# Tuning a three-helix minibinder against a sigma factor

The starting design is a 71-residue minibinder lying across a mostly helical surface of an RNA polymerase sigma factor from Bacillales.

Target sequence: MEQDLKKLIRKAKNGNVDAFSALITMYKGQVFRHAYAMVNDRMEAEDIAQEAFVKAYYSLSKLDHEYAFVSWLTRIVTNLCYDRLKKIQKKTSMQTEIDEQEVSKSASNIEQANMRIQLQEAMKKLSPEHRSVLVLRDIQGYSYDEIAKIVDIPLGTVKSRINIARKILKNELSRG

Starting binder: GLDLSDPDDRLEAIRLAARGAFSTRETVSSPIDEYYRALKIHLEFLAKIAGEGDIPDDEFMRRLRAYRAAQ

Modelled complex:
Amino acid sequence: MEQDLKKLIRKAKNGNVDAFSALITMYKGQVFRHAYAMVNDRMEAEDIAQEAFVKAYYSLSKLDHEYAFVSWLTRIVTNLCYDRLKKIQKKTSMQTEIDEQEVSKSASNIEQANMRIQLQEAMKKLSPEHRSVLVLRDIQGYSYDEIAKIVDIPLGTVKSRINIARKILKNELSRG
Amino acid sequence: GLDLSDPDDRLEAIRLAARGAFSTRETVSSPIDEYYRALKIHLEFLAKIAGEGDIPDDEFMRRLRAYRAAQ
């Protein structure tokens, strides 16, 4: 398994389209989920994910070690998310982004949609920098060392940002 | 037709593949559902420990994973 992935990445580094397409299939869910966690907009997350794979393909020759592929790809996604969040802040978020299945359902979908809005609002209280490390650590399970490489900050800063992000969320969840 | 011996056509093929990867509703709906499930569990865990002081990260992650597994 690990050797098969290394071979796939090496073929892709040499420009092999089928090899990179297999990497897209393998990582599309993870890449999209990370982008969605950051921007909370399905269409923006799709655009980010597509752009991330294109940038990864173009830049793959710069990857020094195949074992770093996932963290390297995640860094590309994270940087694209930062860029998009700057642009999105100028426009009101699409609060009414509605799943077509939810439109066809009743009161249980309204309750689920309200819960998702509450969860979204909690995450929006985090700066992009705090949100990124919290998602990477608590949701995605990356190590501190991996996160430091992904977001390109010192290890101590990773630790402090995660701690602060958790405190912010705890405070937002403290309701009467 | 794309000529895969041409670098520009290889890049275009990758653009098409990336777009196709997210062309179905199921491709994006399932990751969104998984994200909200994970986030809900995480925030419930944070609420349960809100009265505790700072928890070292290793202990935090161990307890979070145990809480998640119990859901």

Binder helix 1 covers target Val17, Phe53 and Tyr57. Helix 2 runs from target Phe32 past Leu119 to Leu173, and helix 3 meets a charged patch around target Arg137 and Arg166. However plausible, all structures and binding effects here are computed, not measured.

## Helices 1 and 3

Round 1 puts histidine in place of Phe22 and lysine in place of Arg25, and modeling suggests the binder loses affinity. Phe22 lies among target Lys28, Phe32, Ala49, Gln50 and Phe53. Of these, histidine keeps only Phe32, turning to target Arg42 and hydrogen bonding with Glu46. Position 25 makes little contact either way, so lost packing is the likelier cause.

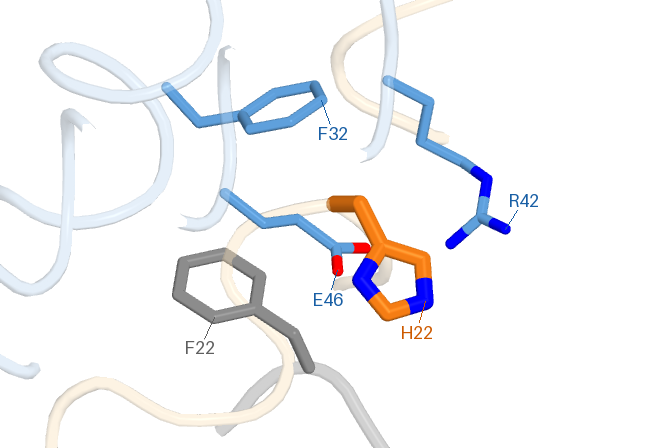
Histidine in place of Phe22 near target Phe32, Arg42 and Glu46, with the old side chain overlaid in gray, the new in orange and target residues in blue. In every panel, a dashed line is a polar contact in that particular model; the text goes by what most predictions agree on, which may be fewer bonds.

In round 2, tyrosine in place of Phe22 is expected to lower affinity sharply. The ring picks up target Glu46 but leaves Gln50 and Phe53, and other helix 1 contacts shift. Accommodating the hydroxyl may displace the helix in this background.

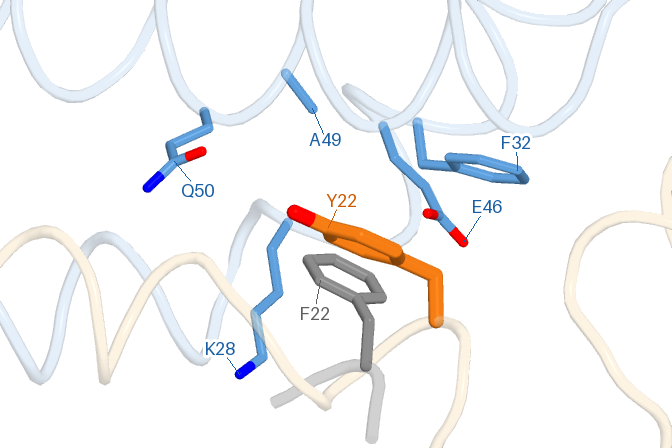
Tyrosine in place of Phe22, overlaid near target Lys28, Phe32, Glu46 and Ala49.

Round 3, with methionine in place of Ile49 and glutamate in place of Asp57, seems to diminish predicted affinity. Position 49 still only grazes target Lys170. Glu57 keeps the salt bridges to target Arg137 and Arg166, but binder Asp54 loses its bridge to target Lys167. The longer acid may nudge its surroundings.

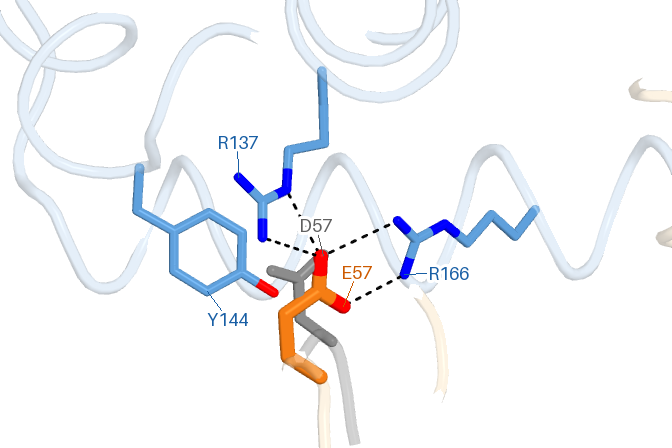
Glutamate in place of Asp57 beside target Arg137, Tyr144 and Arg166.

Round 4 tries lysine in place of Arg19 and asparagine in place of Asp57, and modeling suggests a loss of affinity. Position 19 hardly reaches target Gln50 in either form. Neutral Asn57 hydrogen bonds to target Tyr144 and Arg166 but gives up both salt bridges, the probable cost.

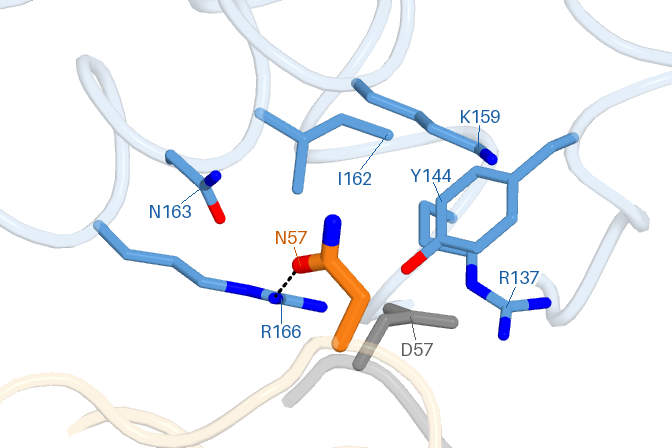
Asparagine in place of Asp57 beside target Arg137, Tyr144 and Arg166.

In round 5, isoleucine in place of Arg10 and tyrosine in place of Phe60 are expected to lower affinity greatly. The original residues rest against target Val17 and Arg166, respectively. The variant cannot be placed reliably, so contacts cannot tell us which change is responsible.

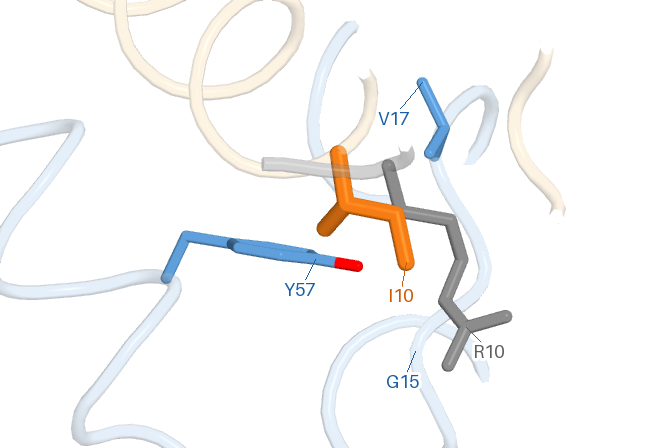
Isoleucine in place of Arg10, laid onto the earlier pose near target Gly15, Val17 and Tyr57.

## Helix 2 and the neighboring end of helix 1

Round 6 combines tyrosine in place of Phe22 with tyrosine in place of His42, and modeling suggests the binder gains affinity. Tyr22 now keeps all of phenylalanine's partners, adds target Glu46 and hydrogen bonds to the backbone of target Lys28. Tyr42, like histidine, contacts target Leu134 and Ile139 and hydrogen bonds to Asp138, while binder Leu46 and Ala47 gain contact with target Leu173.

Only Tyr42 separates this from round 2, so its larger ring may seat the binder in a way that suits Tyr22. Both changes carry forward as the current lead.

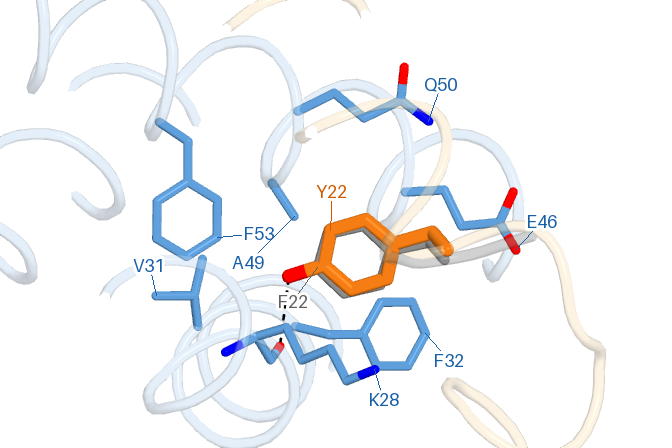
Tyrosine in place of Phe22 among target Lys28, Phe32, Gln50 and Phe53.

In round 7, leucine in place of Ile32 seems to leave predicted affinity intact. Leucine loses target Arg42 but still covers target Phe32 and Tyr36, which may be what matters here. The current lead keeps isoleucine.

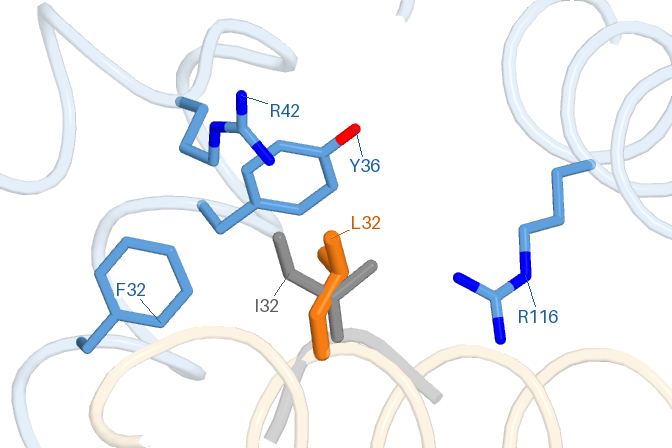
Leucine in place of Ile32 near target Phe32, Tyr36 and Arg42.

Round 8 puts serine in place of Glu34 and leucine in place of binder Tyr36, and modeling suggests affinity is retained. Serine drops the salt bridge to target Arg33. Leucine loses hydrogen bonds to target Tyr36 and Gln120 but stays against Arg116 and Leu119. New packing by binder Tyr35 and Lys40 may compensate. Neither change is kept.

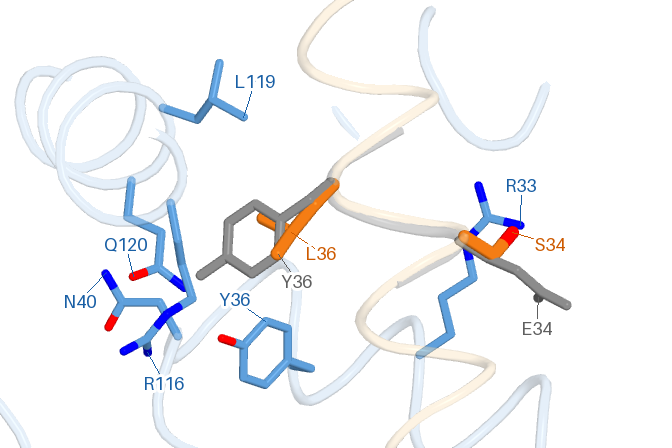
Leucine in place of binder Tyr36 and serine in place of Glu34, near target Arg33, Arg116 and Leu119.

In round 9, histidine in place of Tyr22 and glutamate in place of Ile49 are expected to lower affinity sharply. The binder adopts a different pose: His22 has no stable partner, and position 49 leaves target Lys170 for Phe32 and a salt bridge with Arg42. That bridge apparently cannot make up for the original fit.

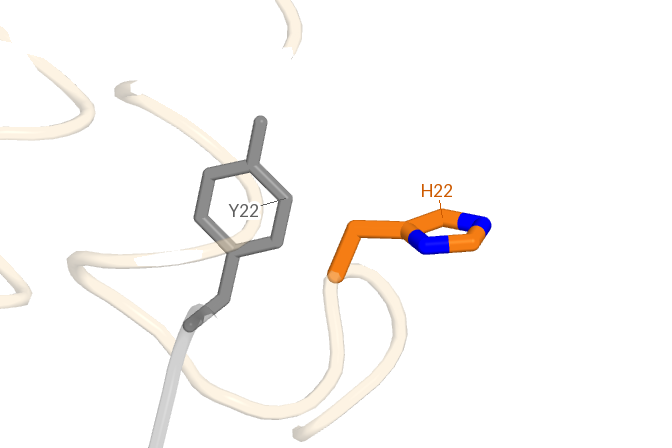
Histidine in place of Tyr22, overlaid, with no target residue close enough to draw.

In round 10, tyrosine in place of Leu43 seems to preserve predicted affinity. The ring keeps target Leu119 and Leu173 and also reaches Ala122 and Leu169. This hydrophobic patch appears to accept extra bulk without rewarding it, and leucine stays.

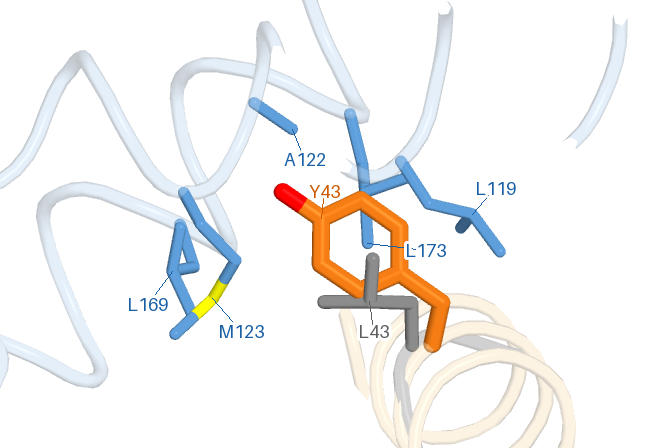
Tyrosine in place of Leu43 among target Leu119, Ala122, Leu169 and Leu173.

Round 11 puts phenylalanine in place of Pro31, and modeling suggests a gain in affinity. Proline touches target Phe32 and Arg33, whereas the new ring spreads over Lys28, Gly29 and Phe32. Binder Ser29 gains a hydrogen bond to target Arg42, and binder Glu34 and Tyr35 settle against target Arg33. Aromatic packing and a less constrained backbone could both contribute. This becomes the current lead.

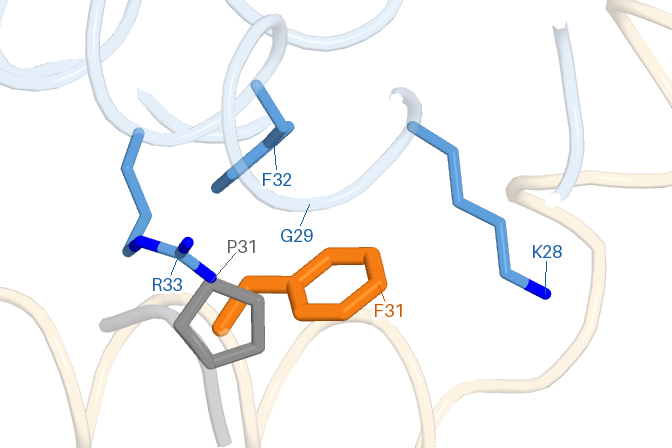
Phenylalanine in place of Pro31 beside target Lys28, Gly29, Phe32 and Arg33.

## The binding faces of helices 1 and 2

In round 12, proline in place of Ala21 is expected to lower affinity greatly. Both residues touch target Lys28, but neighboring binder Tyr22 loses target Gln50 and Phe53. Proline lacks the backbone hydrogen that helices use for bonding, so it probably distorts this turn.

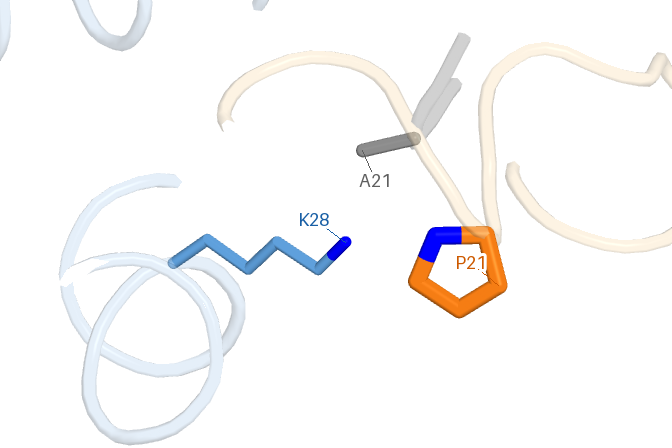
Proline in place of Ala21, overlaid beside target Lys28.

Round 13, with phenylalanine in place of Ile14 and serine in place of Leu46, seems to diminish predicted affinity. Phe14 keeps target Val17, Phe20 and Tyr57 and adds Asn16. Small, polar serine largely gives up leucine's packing against target Leu169, Lys170 and Leu173. That looks like the costlier change, though neither is tested alone.

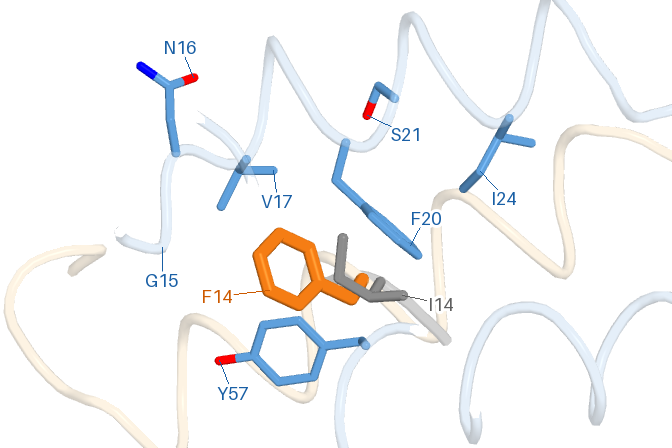
Phenylalanine in place of Ile14 near target Asn16, Val17, Phe20 and Tyr57.

Round 14 tries phenylalanine in place of Leu11 and leucine in place of Tyr22, and modeling suggests the binder loses affinity. Phe11 only brushes target Tyr57, which Leu11 leans on. Leu22 retains just target Ala49 and cannot make tyrosine's hydrogen bond. Both sites lose packing, so either could contribute.

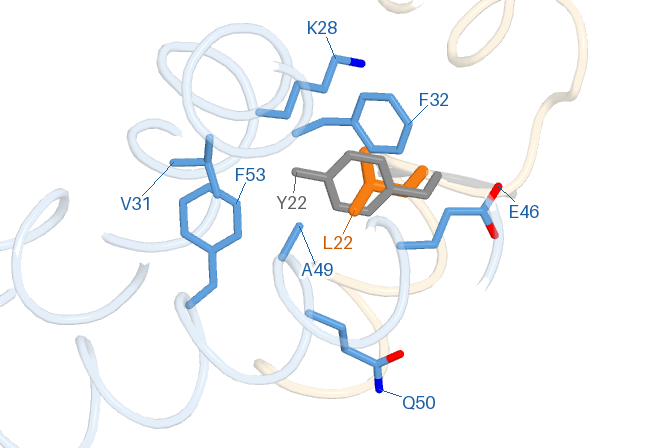
Leucine in place of Tyr22 near target Lys28, Phe32, Ala49 and Phe53.

In round 15, glutamate in place of Tyr22 is expected to lower affinity. None of the ring's contacts persists, and binder Ser29 loses its hydrogen bond to target Arg42. An acid is probably a poor match for a largely nonpolar site bordered by target Glu46.

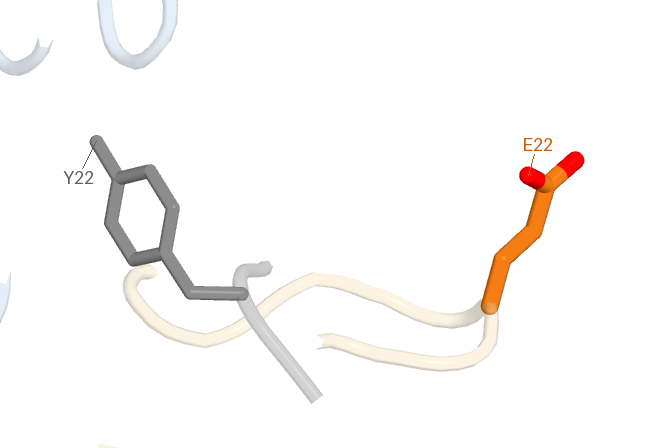
Glutamate in place of Tyr22, overlaid, with no target residue within drawing distance.

Round 16, with arginine in place of Glu34 and phenylalanine in place of binder Tyr36, seems to diminish predicted affinity. Arg34 turns the salt bridge with target Arg33 into a meeting of positive charges. Phe36 keeps its packing but loses hydrogen bonds to target Tyr36, Asn40 and Gln120. Since round 8 tolerates losing the bridge and similar bonds, repulsion is the likelier explanation.

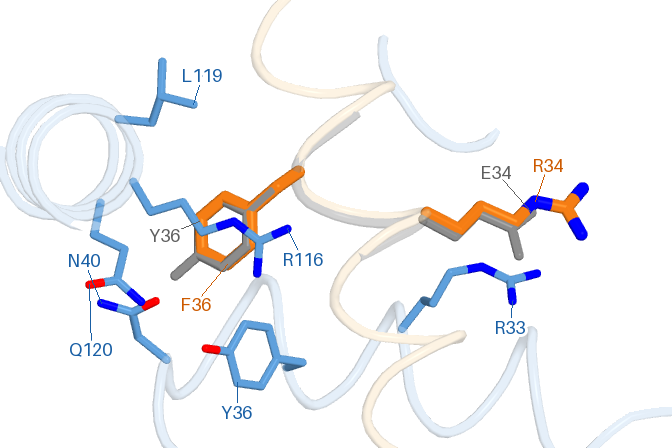
Phenylalanine in place of binder Tyr36 and arginine in place of Glu34, near target Arg33, Tyr36, Asn40 and Gln120.

## The whole interface

The best design comes from round 11 and carries Tyr22, Phe31 and Tyr42. It is predicted to bind far better than the start, with a confidently modeled interface.

Final binder: GLDLSDPDDRLEAIRLAARGAYSTRETVSSFIDEYYRALKIYLEFLAKIAGEGDIPDDEFMRRLRAYRAAQ

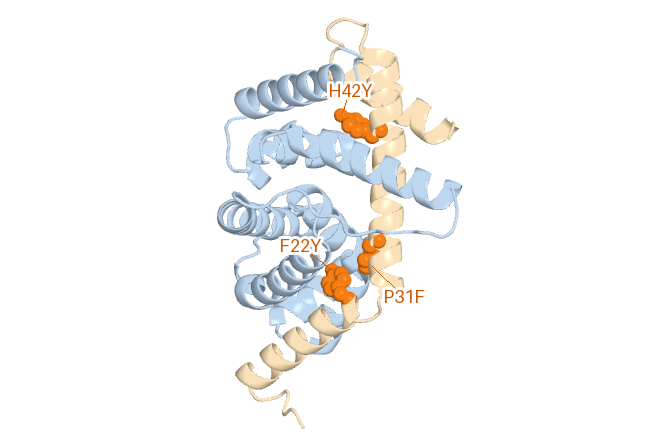
The final complex, with the target pale blue, the binder pale orange and the changed side chains Tyr22, Phe31 and Tyr42 as orange spheres.

The predictions favor large aromatic rings at binder positions 22 and 31, around target Lys28 and Phe32. Tyrosine at 22 is favored only alongside binder Tyr42, which sits by target Asp138. Hydrophobic side chains suit binder positions 32, 36 and 43, with some freedom of shape. Paired changes also point, less firmly, to keeping Leu46 against the target's leucines and Asp57 between its arginines.

They argue against histidine, leucine or glutamate at binder position 22, proline at 21, and probably a positive charge at 34, facing target Arg33. Judge each change in its context, because the same side chain can sit differently when a distant position changes.